# A Helical Minibinder for Molybdenum Cofactor Guanylyltransferase

The surface covered by the binder was made of loops and neighboring helices on molybdenum cofactor guanylyltransferase from Pseudomonadota. It presented nonpolar side chains, charged groups and exposed backbone to the second and third helices of an 86-residue minibinder.

Target sequence: MEIATRDITGVILAGGRGSRLGGADKGLVPLRGRPLVEYAIDALRPQVGALLISANRHRDIYASYGYPVIADVMGDYDGPLAGMLSAMRAAGTAYILTTPCDAPSIPADLARRLAEALVSNNAVASAVSLQGSLQPVFALLRCSLAGDLEKCLKQGERGAGEWLRRHHVVPVDFSGATGEFVNINTPQELLAQQHYG

Starting binder: SELEELKEAAKKVKEELEELLKEGAENPSEEASKLISKYLLPRWKKARELAARGEISDEEFMQFMKVLVKAVDEVSEMVEAYRRRR

A model of the two together, with the target as the first chain:
Amino acid sequence: MEIATRDITGVILAGGRGSRLGGADKGLVPLRGRPLVEYAIDALRPQVGALLISANRHRDIYASYGYPVIADVMGDYDGPLAGMLSAMRAAGTAYILTTPCDAPSIPADLARRLAEALVSNNAVASAVSLQGSLQPVFALLRCSLAGDLEKCLKQGERGAGEWLRRHHVVPVDFSGATGEFVNINTPQELLAQQHYG
Amino acid sequence: SELEELKEAAKKVKEELEELLKEGAENPSEEASKLISKYLLPRWKKARELAARGEISDEEFMQFMKVLVKAVDEVSEMVEAYRRRR
């Protein structure tokens, strides 16, 4: 069995706060003249059949990129699970592939490697792993998980890694990717990224 | 400057929204979004174009972005405050 790109909706998770960068929305912070979300869009769009942006603030700004913007229907912004649920419900495809909005170096083979691992293991979820550390915001998920995710959120669960592990997520090692998966969280990190451009 | 034009656009959005809310807006969120699209998003588009061409620095664009998101947040608070008073 094989998962085609048309069966995947890419989801950029833009619900976080930019507190380390003076309260700015992390997706809108520039790197080399471009907001970080544009790097994520450019990297993810060729790997998926459709694209959504999950944002609870500044939705008019994100909508200006021409992709549907969805908001969480559940009121807790402390983690990615609410955005994942809303995306699963809004997607017209069997799978979603989530990424954060502030990762400027998403690999071009992200969807392929996550899909191959998911199929090879007959799994419902796969996610990036870096040196044994699961990265739950980089995940390929069956949208059929939405019912269980909603139940868990209503019962107070907020930990994406814990939820994914309960569903036997397949970790996929990207540790050999120099410079990839760097999130911009401080001015020093932003300057380091500009020097690689 | 683009930053000064953005500050003027933000002031215009707030002034027009305040007048609409005094008149009793039926859908204040929709009116706010229309004003953001009319006055702020063209400034956002222009600033992105200038930044992509290197005509403004990343530092200048960061200041522009901070003013923009603050303006959008202030508009959202005006709508929420209006709803709380009703």

All structures and outcomes described here came from computation, and none was measured in an experiment. Each round made a change to the template, meaning the best design so far, and was judged against it.

## The loop around target Gly33 and Pro35

The first round put alanine in place of Asp58, on the binder's third helix, and the design ranked far lower. The aspartate had hydrogen-bonded to the backbone of target Arg32 and Gly33 and to target Gln194, while resting against Arg32. Alanine's methyl group cannot form such bonds, a likely reason why the calculation found no reliable placement for the variant.

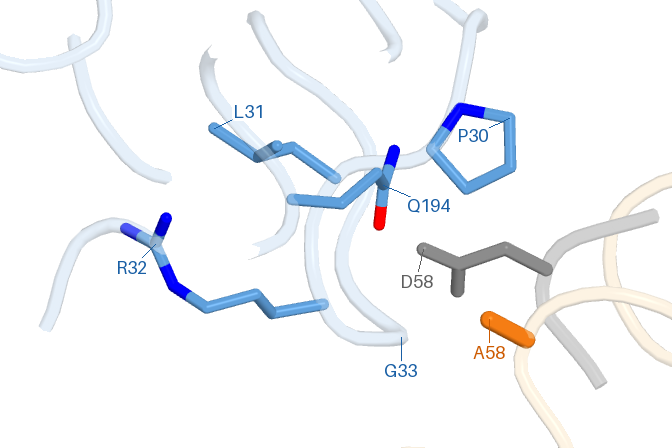
Alanine (orange) in place of binder Asp58 (gray), with target residues including Arg32, Gly33 and Gln194 in blue. Here and below, any dashes link polar atoms that lie close in one sampled model; the text follows the consensus of the predictions, so the two can differ.

Histidine in place of Trp44, on the binder's second helix, was disfavored by the calculation. The tryptophan had lain against Pro35 in the target's loop and Ile61 in a target helix. Histidine is smaller and more polar, so it probably covered this nonpolar patch less well, although the modelled complex was too uncertain to show its contacts.

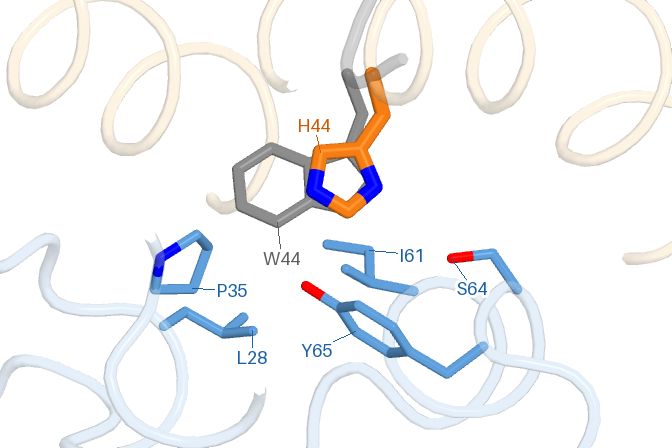
Histidine in place of binder Trp44, near target Leu28, Pro35 and Ile61.

With leucine in place of binder Asp58, the design ranked far below the template. Leucine roughly matches aspartate in shape but offers no side-chain hydrogen bonds to the target loop, and no dependable binding mode emerged. Lost bulk alone therefore seemed unlikely to explain the alanine result.

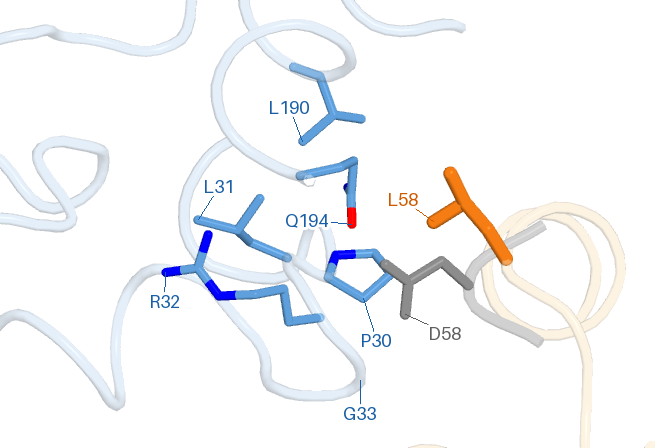
Leucine in place of binder Asp58, near target Arg32, Gly33, Leu190 and Gln194.

The next round tried isoleucine in place of binder Asp58, a change expected to hurt greatly. Again the binder could not be positioned with confidence. Small and large nonpolar replacements had fared alike, suggesting that this part of the target called for the carboxylate's polar chemistry.

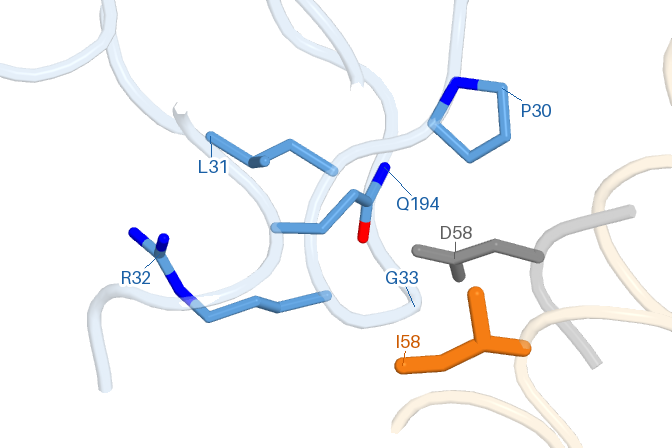
Isoleucine in place of binder Asp58, near target Pro30, Arg32, Gly33 and Gln194.

## The stretch from target Ala24 to Gly33

Phenylalanine in place of Met62, on the binder's third helix, ranked far higher and became part of the template. Both side chains packed against target Val29 and Pro30, so the identity of the partners did not explain the gain. A flat, rigid ring may have covered these nonpolar loop residues more fully than flexible methionine, with less motion to give up on binding.

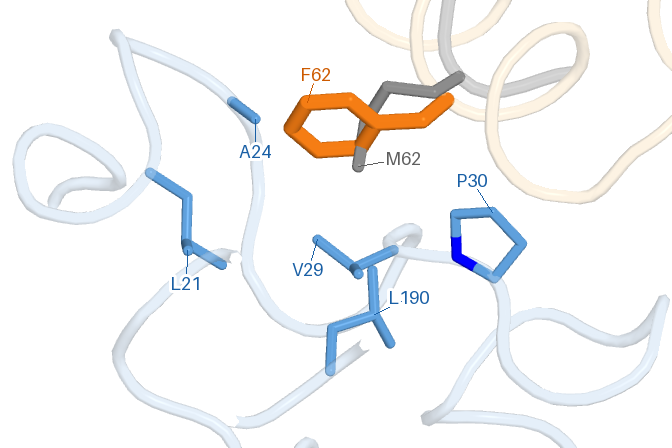
Phenylalanine in place of binder Met62, near target Ala24, Val29 and Pro30.

One helical turn along, leucine in place of binder Lys66 was favored by the calculation and was carried forward with Phe62. Lysine had only grazed target Ala24, whereas leucine settled against it. The change plausibly extended the nonpolar patch, since an alanine methyl group suits a hydrocarbon neighbor better than a charged one.

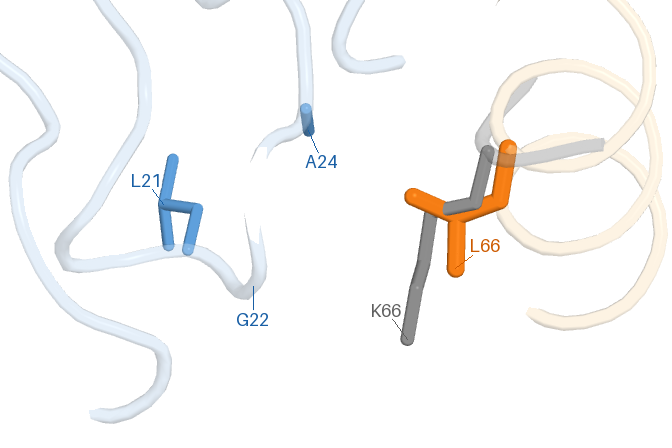
Leucine in place of binder Lys66, near target Leu21, Gly22 and Ala24.

Isoleucine in place of binder Asp58 was then tried on this updated template, and it ranked far lower. This time the model showed isoleucine touching target Gln194, with the aspartate's hydrogen bonds gone. Binder Trp44 also lost contact with target Leu28, as did binder Arg48 with target Tyr65. The improvements nearby apparently could not substitute for the polar anchor.

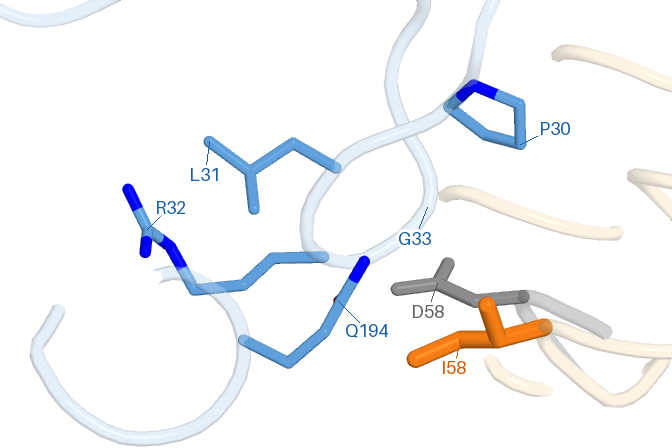
Isoleucine in place of binder Asp58, beside target Arg32, Gly33 and Gln194.

## Around target Leu28, His58 and Asp60

The calculation strongly disfavored tyrosine in place of Leu68 on the binder's third helix. Tyrosine kept leucine's contact with target Ile61 and added a hydrogen bond to target Asp60, but binder Ser33 lost its own bond to that aspartate. Binder Leu66 parted from target Ala24, and binder Arg48 left target Tyr65 and lay near the like-charged target Arg34. The larger ring may have shifted the binder, costing more than the new bond returned.

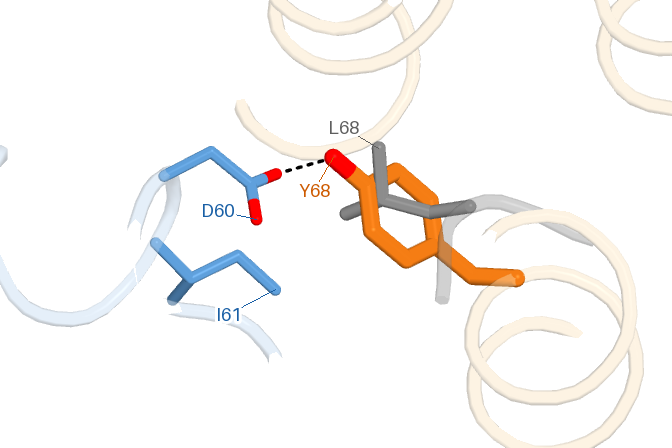
Tyrosine in place of binder Leu68, near target Asp60 and Ile61.

Serine in place of binder Met65, on the same helix, was expected to hurt severely. Methionine had reached across target Ala24, Leu28 and Val29, while the short, polar serine scarcely reached Leu28. Binder Asp58 gained contact with target Pro30, but binder Phe61, Leu66 and Arg48 lost their packing against target Gly33, Ala24 and Tyr65, respectively, and Arg48 again approached target Arg34. Methionine probably filled a space that helped seat both helices.

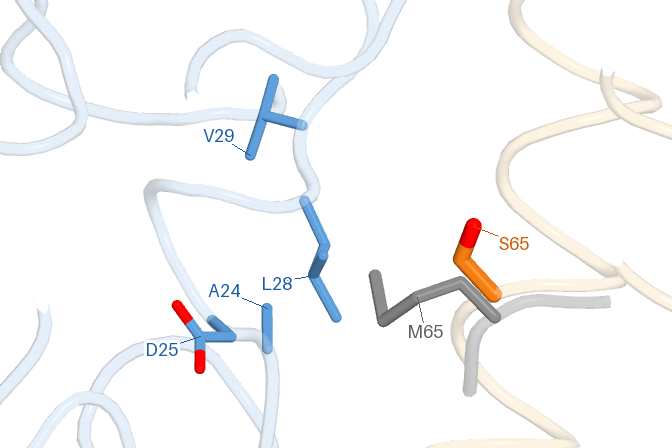
Serine in place of binder Met65, near target Ala24, Leu28 and Val29.

A design with glutamate in place of Ser33, on the binder's second helix, ranked far lower. The serine had hydrogen-bonded to target Asp60, which glutamate only brushed. Exchanging a hydroxyl donor for a negative charge beside another carboxylate likely turned an attraction into a repulsion.

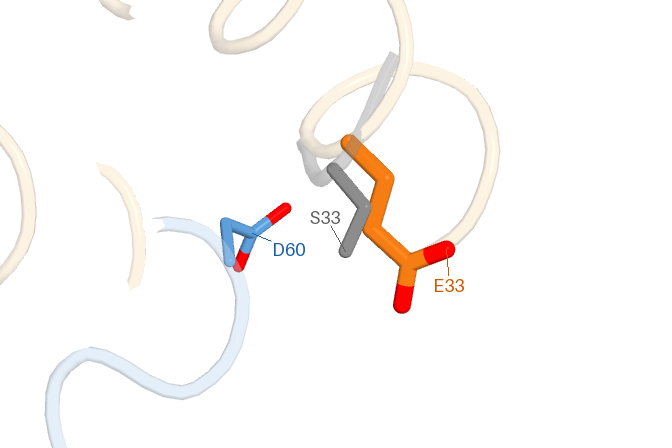
Glutamate in place of binder Ser33, beside target Asp60.

Glutamine in place of Val69, on the binder's third helix, ranked lower than the template. Valine had rested on target His58. Glutamine kept that contact, reached target Ala24, Asp25 and Leu28, and hydrogen-bonded to the Asp25 backbone. Meanwhile, binder Trp44 lost touch with target Leu28, and binder Met65 with target Ala24. The added contacts perhaps failed to repay this disturbance and the cost of partly burying an amide.

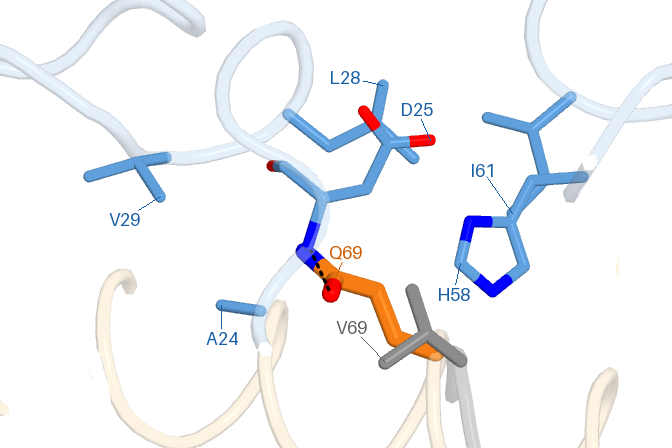
Glutamine in place of binder Val69, near target Ala24, Asp25, Leu28 and His58.

## The helices bearing target Glu38 and Ile61

Glycine in place of Arg48, on the binder's second helix, was heavily disfavored. Arginine had formed a salt bridge with target Glu38 and leaned on target Tyr65. Glycine has no side chain for either role and also tends to destabilize helices. Either effect could explain why no trustworthy complex was predicted.

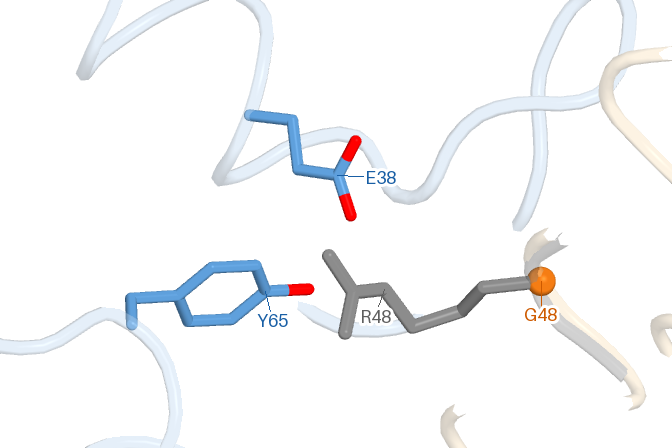
Glycine in place of binder Arg48, overlaid on the template's pose, with target Glu38 and Tyr65.

The following round put tryptophan in place of binder Arg48, and this too ranked far lower. The binder's position was left unresolved. Tryptophan supplies bulk but no positive charge for target Glu38, so the missing salt bridge was a plausible cause common to both replacements.

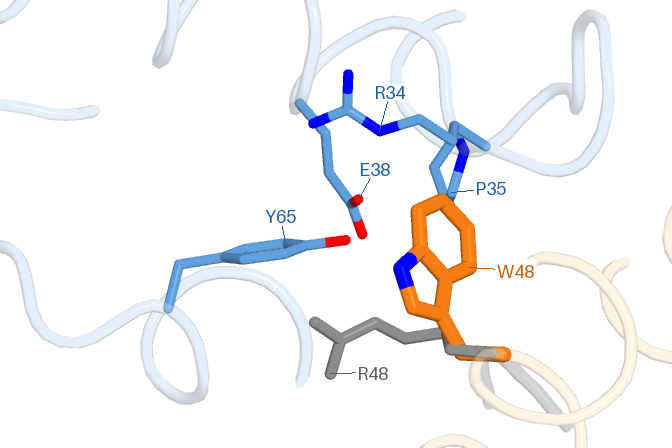
Tryptophan in place of binder Arg48, overlaid on the template's pose, with target Arg34, Pro35, Glu38 and Tyr65.

Phenylalanine in place of binder Leu41, also on the second helix, was expected to hurt greatly. Leucine had fitted against target Ile61, but the variant gave no convincing arrangement of the two proteins. Because both side chains are nonpolar, shape was the likelier problem: the wider ring may not have had room.

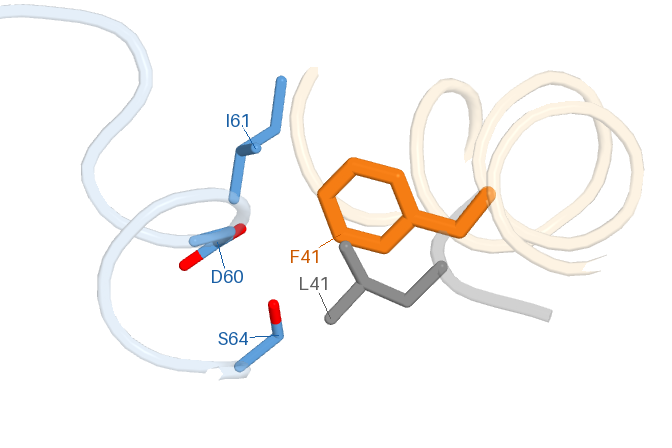
Phenylalanine in place of binder Leu41, near target Asp60, Ile61 and Ser64.

With glutamine in place of binder Ile36, earlier in that helix, the design was strongly disfavored. Isoleucine had packed against target Asp60, and the variant's model was too doubtful to reveal what replaced that contact. A compact nonpolar side chain may have supported this region better than a flexible amide, even beside a charged residue.

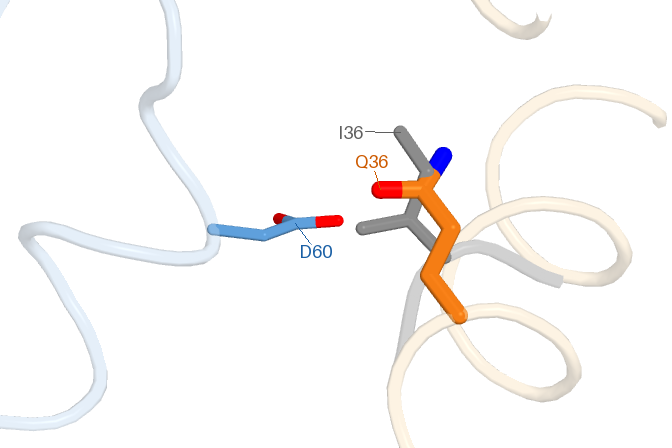
Glutamine in place of binder Ile36, beside target Asp60.

## The interface as a whole

The best design carried phenylalanine in place of Met62 and leucine in place of Lys66. It ranked far higher than the starting binder, and its interface was predicted with confidence.

Final binder: SELEELKEAAKKVKEELEELLKEGAENPSEEASKLISKYLLPRWKKARELAARGEISDEEFFQFMLVLVKAVDEVSEMVEAYRRRR

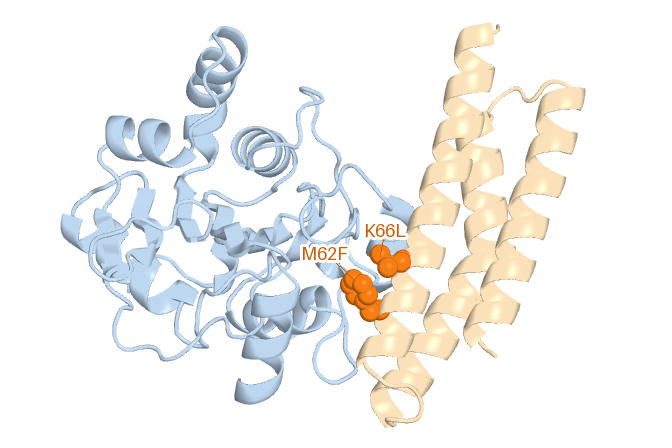
The final complex, with the target in pale blue, the binder in pale orange, and the side chains of binder Phe62 and Leu66 as orange spheres.

The predictions favored a closely fitted nonpolar face. Binder Phe62, Met65 and Leu66 supplied sizable hydrophobic side chains over target Ala24, Leu28, Val29 and Pro30. Binder Trp44 provided a large aromatic ring between target Leu28, Pro35 and Ile61, while aliphatic residues at binder positions 36, 41, 68 and 69 suited the region from target His58 to Ile61.

Around that face, the predictions favored matched polar partners: binder Asp58 for the backbone of target Arg32 and Gly33, binder Arg48 for target Glu38, and binder Ser33 for target Asp60. Binder Ala51, Phe61, Val72 and Asp73 also made contacts but were never varied.

The changes to avoid, according to the calculation, were stripping those polar anchors, setting a negative charge against target Asp60, making the packing residues polar, and enlarging the binder leucines beside target Ile61 into aromatic rings.